Engineer: What surface of the target does the binder cover?

Analyst: A mostly helical patch on a bacterial cyclic nucleotide-binding domain-containing protein, where exposed leucines are bordered by polar residues and arginines. All structures and binding effects here, however plausible, are computed rather than measured.

Engineer: The target sequence is: MRNQDLFNQLEENRSFAAGQTIFQEGEPGDNLYIVMEGEVDILMGGGHILETVGAGGILGELALVDDKPRSATATARTDCVLAPVSRTHFLALVRLTPSFAIQVMRVMAERLRRTTNQLRD

The starting binder, an antibody Fv, is: VH: EVQLVQSGAEVKEPGSSVKVSCKASGGTLSDLAFSWVRQAPGQGLEWMGVIDVEYDYTNYAQKFQGRVTITADESTTTVYMELSSLRSDDTALYYCARHNRLEDDGFYSSIWLDPWGQGTLVTVSS VL: AIRMTQSPSSLSASVGDRVTITCRASQSIYDDLNWYQQKPGKAPKVLIYGYDKLYSGVPSRFSGSGSGTDFTLTISRLQPEDFATYYCQQSDILPLSFGGGTKVEIK

A model of the two together, with the target as the first chain:
Amino acid sequence: MRNQDLFNQLEENRSFAAGQTIFQEGEPGDNLYIVMEGEVDILMGGGHILETVGAGGILGELALVDDKPRSATATARTDCVLAPVSRTHFLALVRLTPSFAIQVMRVMAERLRRTTNQLRD
Amino acid sequence: EVQLVQSGAEVKEPGSSVKVSCKASGGTLSDLAFSWVRQAPGQGLEWMGVIDVEYDYTNYAQKFQGRVTITADESTTTVYMELSSLRSDDTALYYCARHNRLEDDGFYSSIWLDPWGQGTLVTVSS
Amino acid sequence: AIRMTQSPSSLSASVGDRVTITCRASQSIYDDLNWYQQKPGKAPKVLIYGYDKLYSGVPSRFSGSGSGTDFTLTISRLQPEDFATYYCQQSDILPLSFGGGTKVEIK
């Protein structure tokens, strides 16, 4: 709800069919995506699913934040609609609506905790 | 100190467009963001949209999406708001206002609107 | 969009009275609440930003309080020049939004 109103006016949404690759591990990337509709699987080497991201979720933020290649592969689990957020527009959003940065950091914190728990197992 | 001076009052016919200017003095546009806010006679303040010139970013209230365009001309330090397909309930005072902020420690800062332009009356008549 | 509900819509008070105006957000806006004063024929002027920070040059009889969703503007001793309409405004997320306004009339 909150994030979706903001993102409906960003760059044009992109549609992906179920099974389609959104980006691959090791590719350059300078944007993140917001899931507007559907579900996206985040995969690591060997096809292991680390996370499934639904509507309102964020993916691809690491390459945008640290300017390094994509850290994982993202594949559409269902037909999905994603809103791309370029680095330039990310910076504008941080400046105009600082709570957006907090939301991205919360996603990153949740992912860190999940990865830490997986290592314990 | 930044001052915002807006273009003069306009009388427009229904179905036409209006383009209001807002000249910023005492600074540049590229490190600032500007909102447009309108006020119909006897009514409250209504936010229309924002431009961040440095990042080429605009965002519009849903009510005006498709009818409003906010642009900037850095060479003249002027921000513009164009509203199309005018109708009688678009009669209002139109303000530009600069986004101001205070940088705090951490990731969070306060944002408010200051200064404001003097307002531009747009009257839509038949 | 975040709906801002401001009350009362108008009030009458005497010089010297304590005046309280409230503003409620439809969801948490943290500390991102501003107060503006608007006199007839003039552009709005910021009084308070970040819910409780007094803008430079604003008299100390104005104060803000609250957090999250519920916020209050207080004028401790109403003066004749405080005759105006007051607006709250959230700056937490786009689209920005204003309360409906409170017209303060001096009796």

Numbering is sequential along each chain. Binder residues carry VH or VL; the rest are the target's. The template is the best design so far.

The first trial is VH S30D, at a CDR-H1 serine with no stable target contact. Is it a predicted upgrade or downgrade?

Analyst: Neither; a sideways move. The aspartate doesn't engage the target either, so its charge probably has nothing to act on. The starting design remains the template.

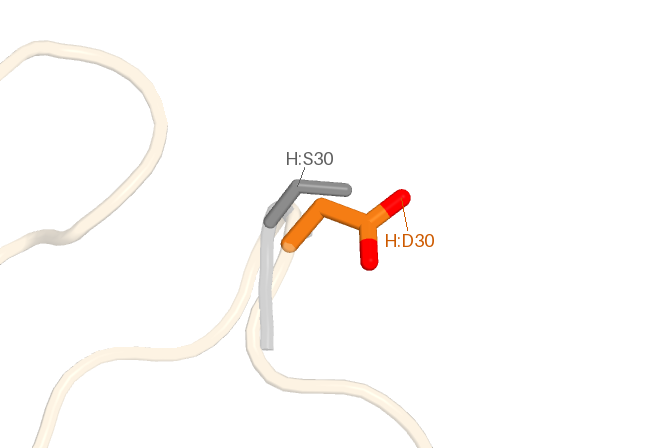
VH S30D, with the old side chain gray and the new one orange; target residues, blue in close-ups, are too distant to appear here. These views use one predicted model apiece and draw its polar contacts as dashes; the text goes by what most predictions agree on, which may be fewer bonds.

Engineer: Next come VH E54Y in CDR-H2 and VL L94Y in CDR-L3. The glutamate forms a salt bridge with R95, and the leucine rests against L6 and L96. Classify predicted binding as increased, decreased or unchanged.

Analyst: Unchanged, so neither is kept. VH Y54 only grazes R95. VL Y94 retains both leucine contacts, adds T97, and makes backbone-mediated hydrogen bonds with N3 and L96. Those gains may offset the lost salt bridge.

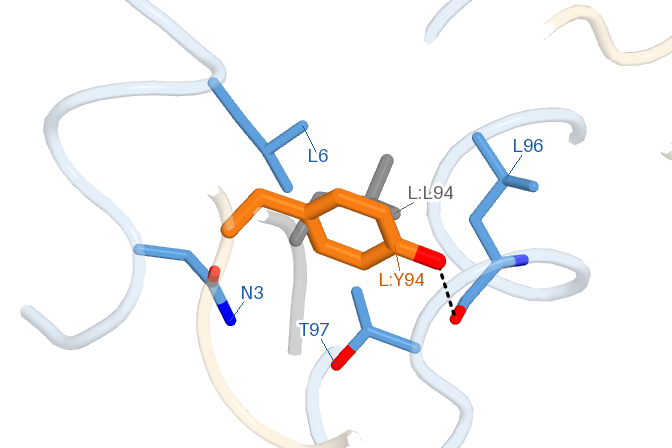
VL L94Y with target N3, L6, L96 and T97.

Engineer: VH D52A replaces CDR-H2's other salt bridge partner for R95, while VL Y30S replaces a CDR-L1 tyrosine hydrogen-bonded to R106. Any predicted binding penalty?

Analyst: None, and no bonus either. VH A52 lies against L96, and VL S30 loses touch with the target. Exposed polar bonds compete with water, so these two may be worth little. The template stands.

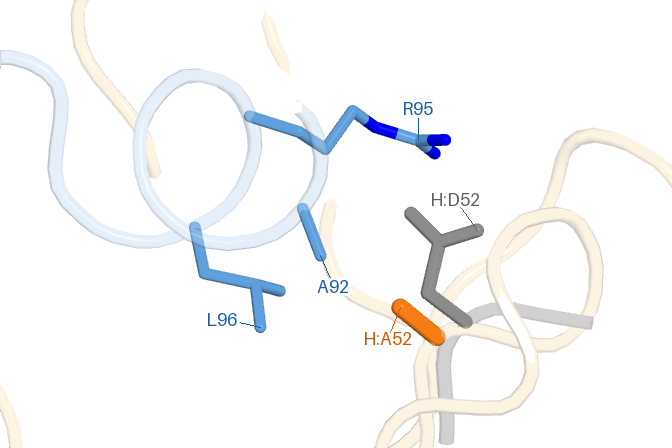
VH D52A with target A92, R95 and L96.

Engineer: Now VH Y57F and VH N59L, both in CDR-H2. The tyrosine nestles among L10, H89, A92, L93 and L96; the asparagine just brushes L6 and Q9. Determine whether modelled binding rises.

Analyst: Yes, it rises, and both enter the template. VH F57 keeps the same neighbours, while VH L59 settles against L6 and Q9. Shedding a hydroxyl and an amide plausibly suits this leucine-rich surface, because polar groups are costly to bury without partners. The two effects can't be separated.

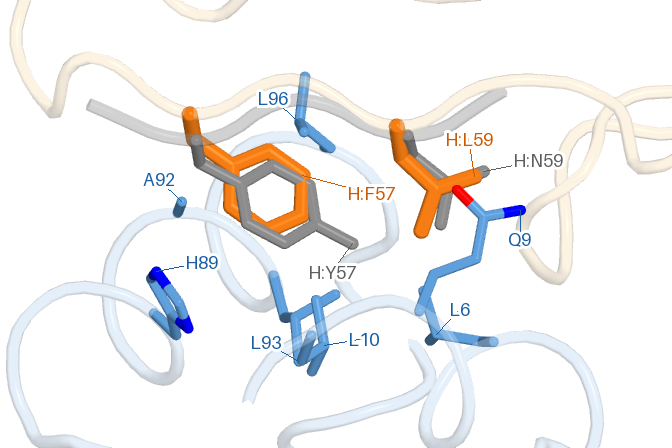
VH Y57F and VH N59L with target L6, Q9, L10, H89, A92, L93 and L96.

Engineer: VL S28Q changes a CDR-L1 serine that has a backbone hydrogen bond with R2. How does predicted binding shift, if at all?

Analyst: It doesn't shift. Glutamine makes the same bond, which presumably depends little on the side chain. Serine stays.

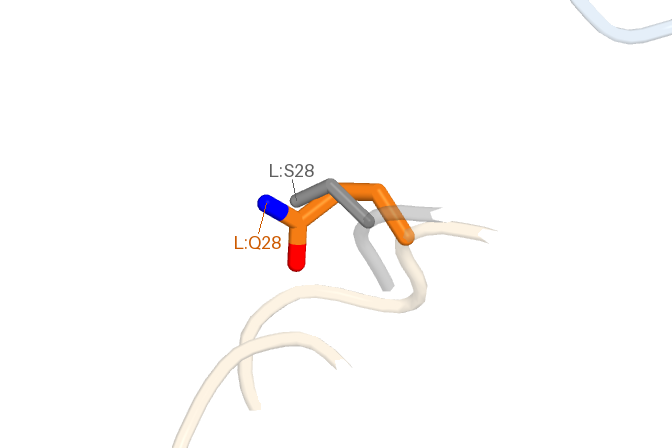
VL S28Q, with no target residue near enough to draw.

Engineer: VH Y55 in CDR-H2 spans T88, L91, A92 and R95, and VH S109 in CDR-H3 skims P98. Following VH Y55I and VH S109L, how does the binder compare with the template?

Analyst: It is expected to bind comparably, and the template holds. VH I55 reaches only A92 and R95, whereas VH L109 presses against P98. Packing lost in one place may be recovered in another.

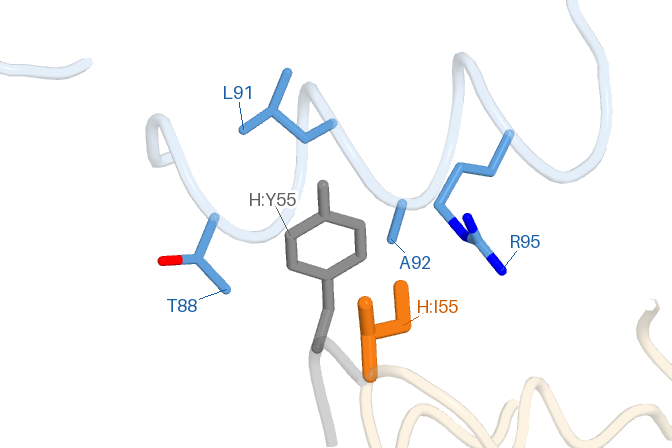
VH Y55I with target T88, L91, A92 and R95.

Engineer: Take VH L59F with VL Y30V. The leucine contacts L6 and Q9; the tyrosine touches R2 and hydrogen-bonds to R106. An upgrade or a downgrade in the predictions?

Analyst: Neither, so both are left behind. VH F59 covers the same residues, VL V30 makes no lasting contact, and VL L94 slips off L96. A larger hydrophobe seems to fit at VH position 59, though any benefit could be masked by those losses.

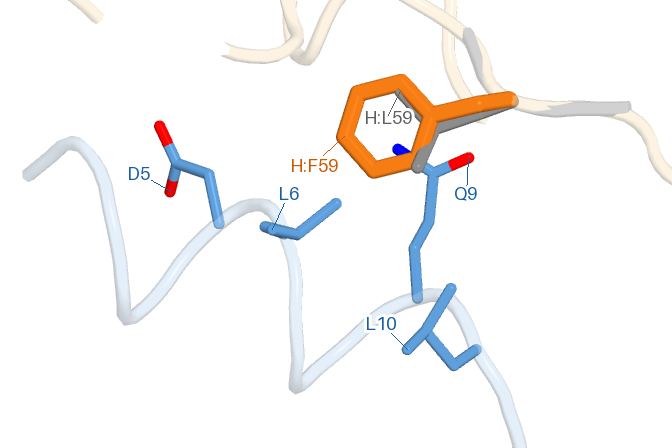
VH L59F with target D5, L6, Q9 and L10.

Engineer: VL I93S replaces a CDR-L3 isoleucine that leans on N3. Is computed binding increased, decreased or unchanged?

Analyst: Increased, and the serine joins the template. It hydrogen-bonds to N3. A small hydroxyl-bearing side chain is probably a better neighbour for this polar loop residue than a branched hydrocarbon.

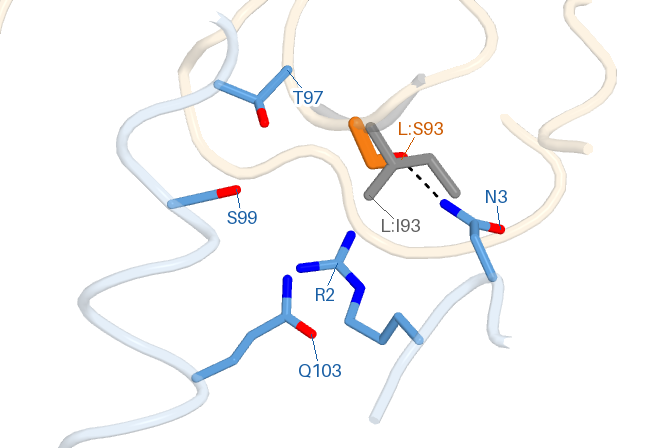
VL I93S with target R2, N3, T97, S99 and Q103.

Engineer: Consider VL D32E in CDR-L1 with VL S91G in CDR-L3. The aspartate scarcely reaches S99, and the serine grazes L96 and T97. Any penalty in modelled binding?

Analyst: Yes, a penalty, so the pair is dropped. Neither new residue holds a target contact, but such faint losses explain little. Glycine might loosen the loop, or the longer glutamate might fit poorly.

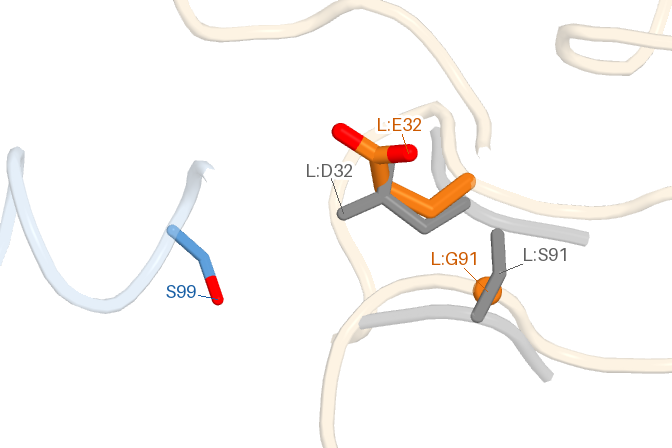
VL S91G and VL D32E with target S99.

Engineer: VH Y55P returns to the tyrosine lying across T88, L91, A92 and R95. Does predicted binding rise?

Analyst: No, it falls, and tyrosine stays. Proline touches only T88, VH E54 loses its salt bridge with R95, and VH F57 loses L93. Since isoleucine is tolerated here alongside VH S109L, the trouble may go beyond the missing ring: proline's constrained backbone could distort CDR-H2.

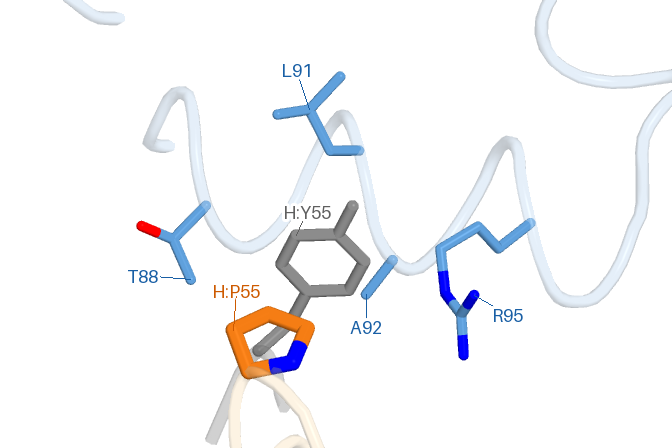
VH Y55P with target T88, L91, A92 and R95.

Engineer: VH G106D and VH I111V both sit in CDR-H3. The glycine has no settled contact, and the isoleucine meets P98. How does computed binding shift, if at all?

Analyst: It doesn't, and the template is unaltered. VH D106 finds no partner, while VH V111 still meets P98, so the shorter side chain appears sufficient.

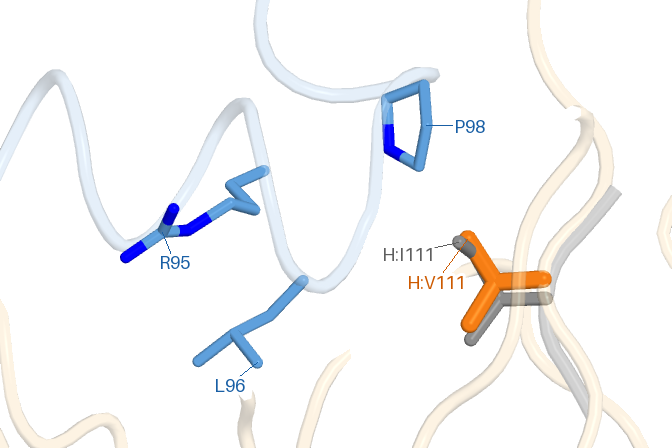
VH I111V with target R95, L96 and P98.

Engineer: Now VH I111V, at that P98 contact, comes with VL D92F. This CDR-L3 aspartate has a salt bridge with R2 and hydrogen bonds with S99. How does the variant compare with the template?

Analyst: It is predicted to bind better, and both substitutions carry forward. VH V111 keeps P98. VL F92 trades the polar bonds for packing against S99 and Q103, while VL D32 picks up a hydrogen bond to S99. Covering that surface with a ring may outweigh an exposed salt bridge, but neither substitution is tried alone, so the gain belongs to the pair.

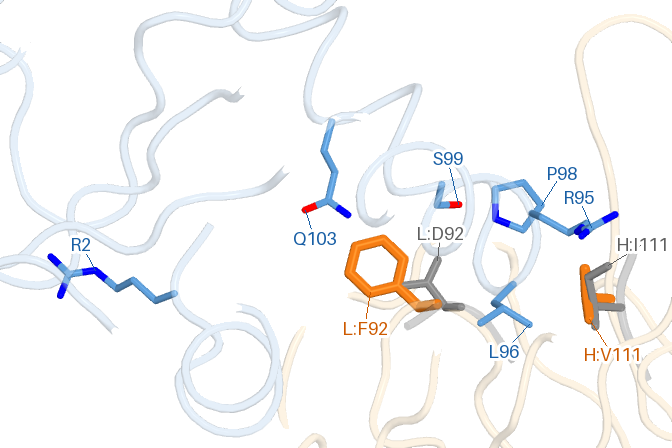
VL D92F and VH I111V with target R2, R95, L96, P98, S99 and Q103.

Engineer: VL P95W replaces a CDR-L3 proline resting on D5. A predicted upgrade or downgrade?

Analyst: A large downgrade, so proline stays. Tryptophan reaches L6, N8 and Q9, but VH L59 loses its packing with L6, and framework VH Q65 with Q9. The bulky ring probably displaces established contacts, and the loop may need proline for its shape.

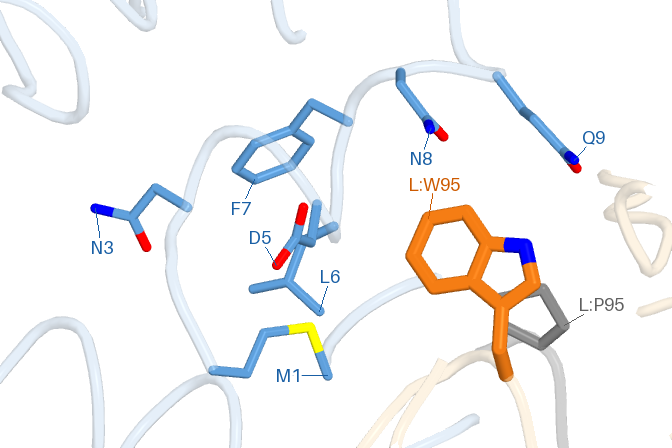
VL P95W with nearby target residues, including D5, L6, N8 and Q9.

Engineer: VH S109D alters the serine skimming P98, and VL K53N a CDR-L2 lysine without a stable target contact. Classify the expected effect on binding.

Analyst: Unchanged, so neither is adopted. VH D109 still only skims P98, and VL N53 engages nothing. Both seem too peripheral for these polar swaps to matter.

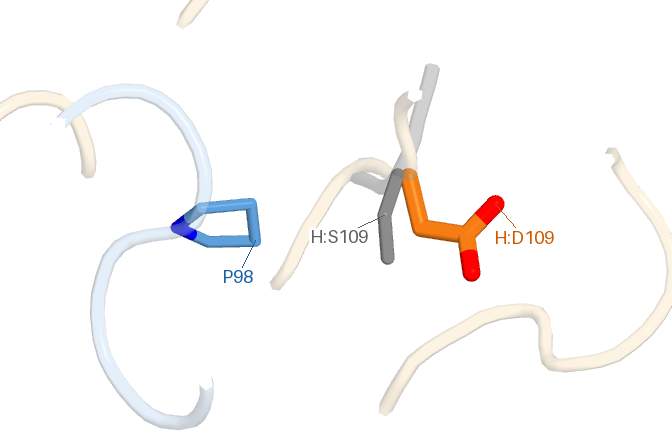
VH S109D with target P98.

Engineer: Which design is best overall?

Analyst: The one carrying VH Y57F, VH N59L, VH I111V, VL D92F and VL I93S. It is predicted to bind far better than the start, with a confidently modelled interface.

Its sequence is: VH: EVQLVQSGAEVKEPGSSVKVSCKASGGTLSDLAFSWVRQAPGQGLEWMGVIDVEYDFTLYAQKFQGRVTITADESTTTVYMELSSLRSDDTALYYCARHNRLEDDGFYSSVWLDPWGQGTLVTVSS VL: AIRMTQSPSSLSASVGDRVTITCRASQSIYDDLNWYQQKPGKAPKVLIYGYDKLYSGVPSRFSGSGSGTDFTLTISRLQPEDFATYYCQQSFSLPLSFGGGTKVEIK

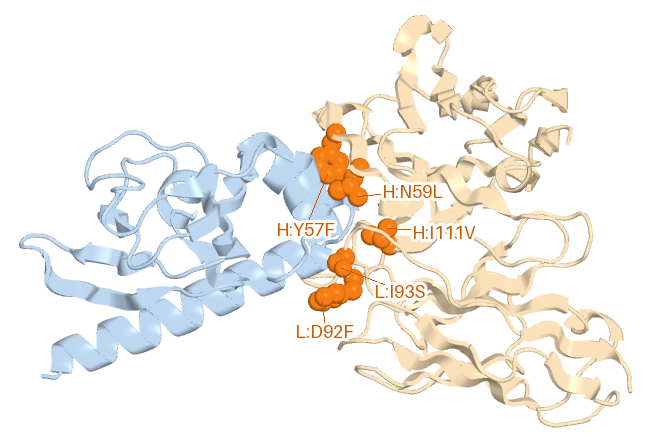
The final complex, with the target pale blue, the binder pale orange and the side chains that differ from the start as orange spheres.

Engineer: What does this target want from a binder?

Analyst: The predictions favor hydrophobic side chains over its leucines: VH F57 among L10, L93 and L96, VH L59 on L6, and VH V50 and VL L94 on L96. Around them, VH Y55 supplies broad packing, VH V111 suffices at P98, and acidic VH D52 and VH E54 face R95, though each is replaceable in a paired trial. In CDR-L3 they favor aromatic VL F92, as paired with VH V111, and small, polar VL S93, although its bond to N3 isn't evident in the final model.

They disfavor proline at VH position 55, tryptophan at VL position 95, and VL D32E combined with VL S91G. Adding charges at the fringe brings no predicted benefit.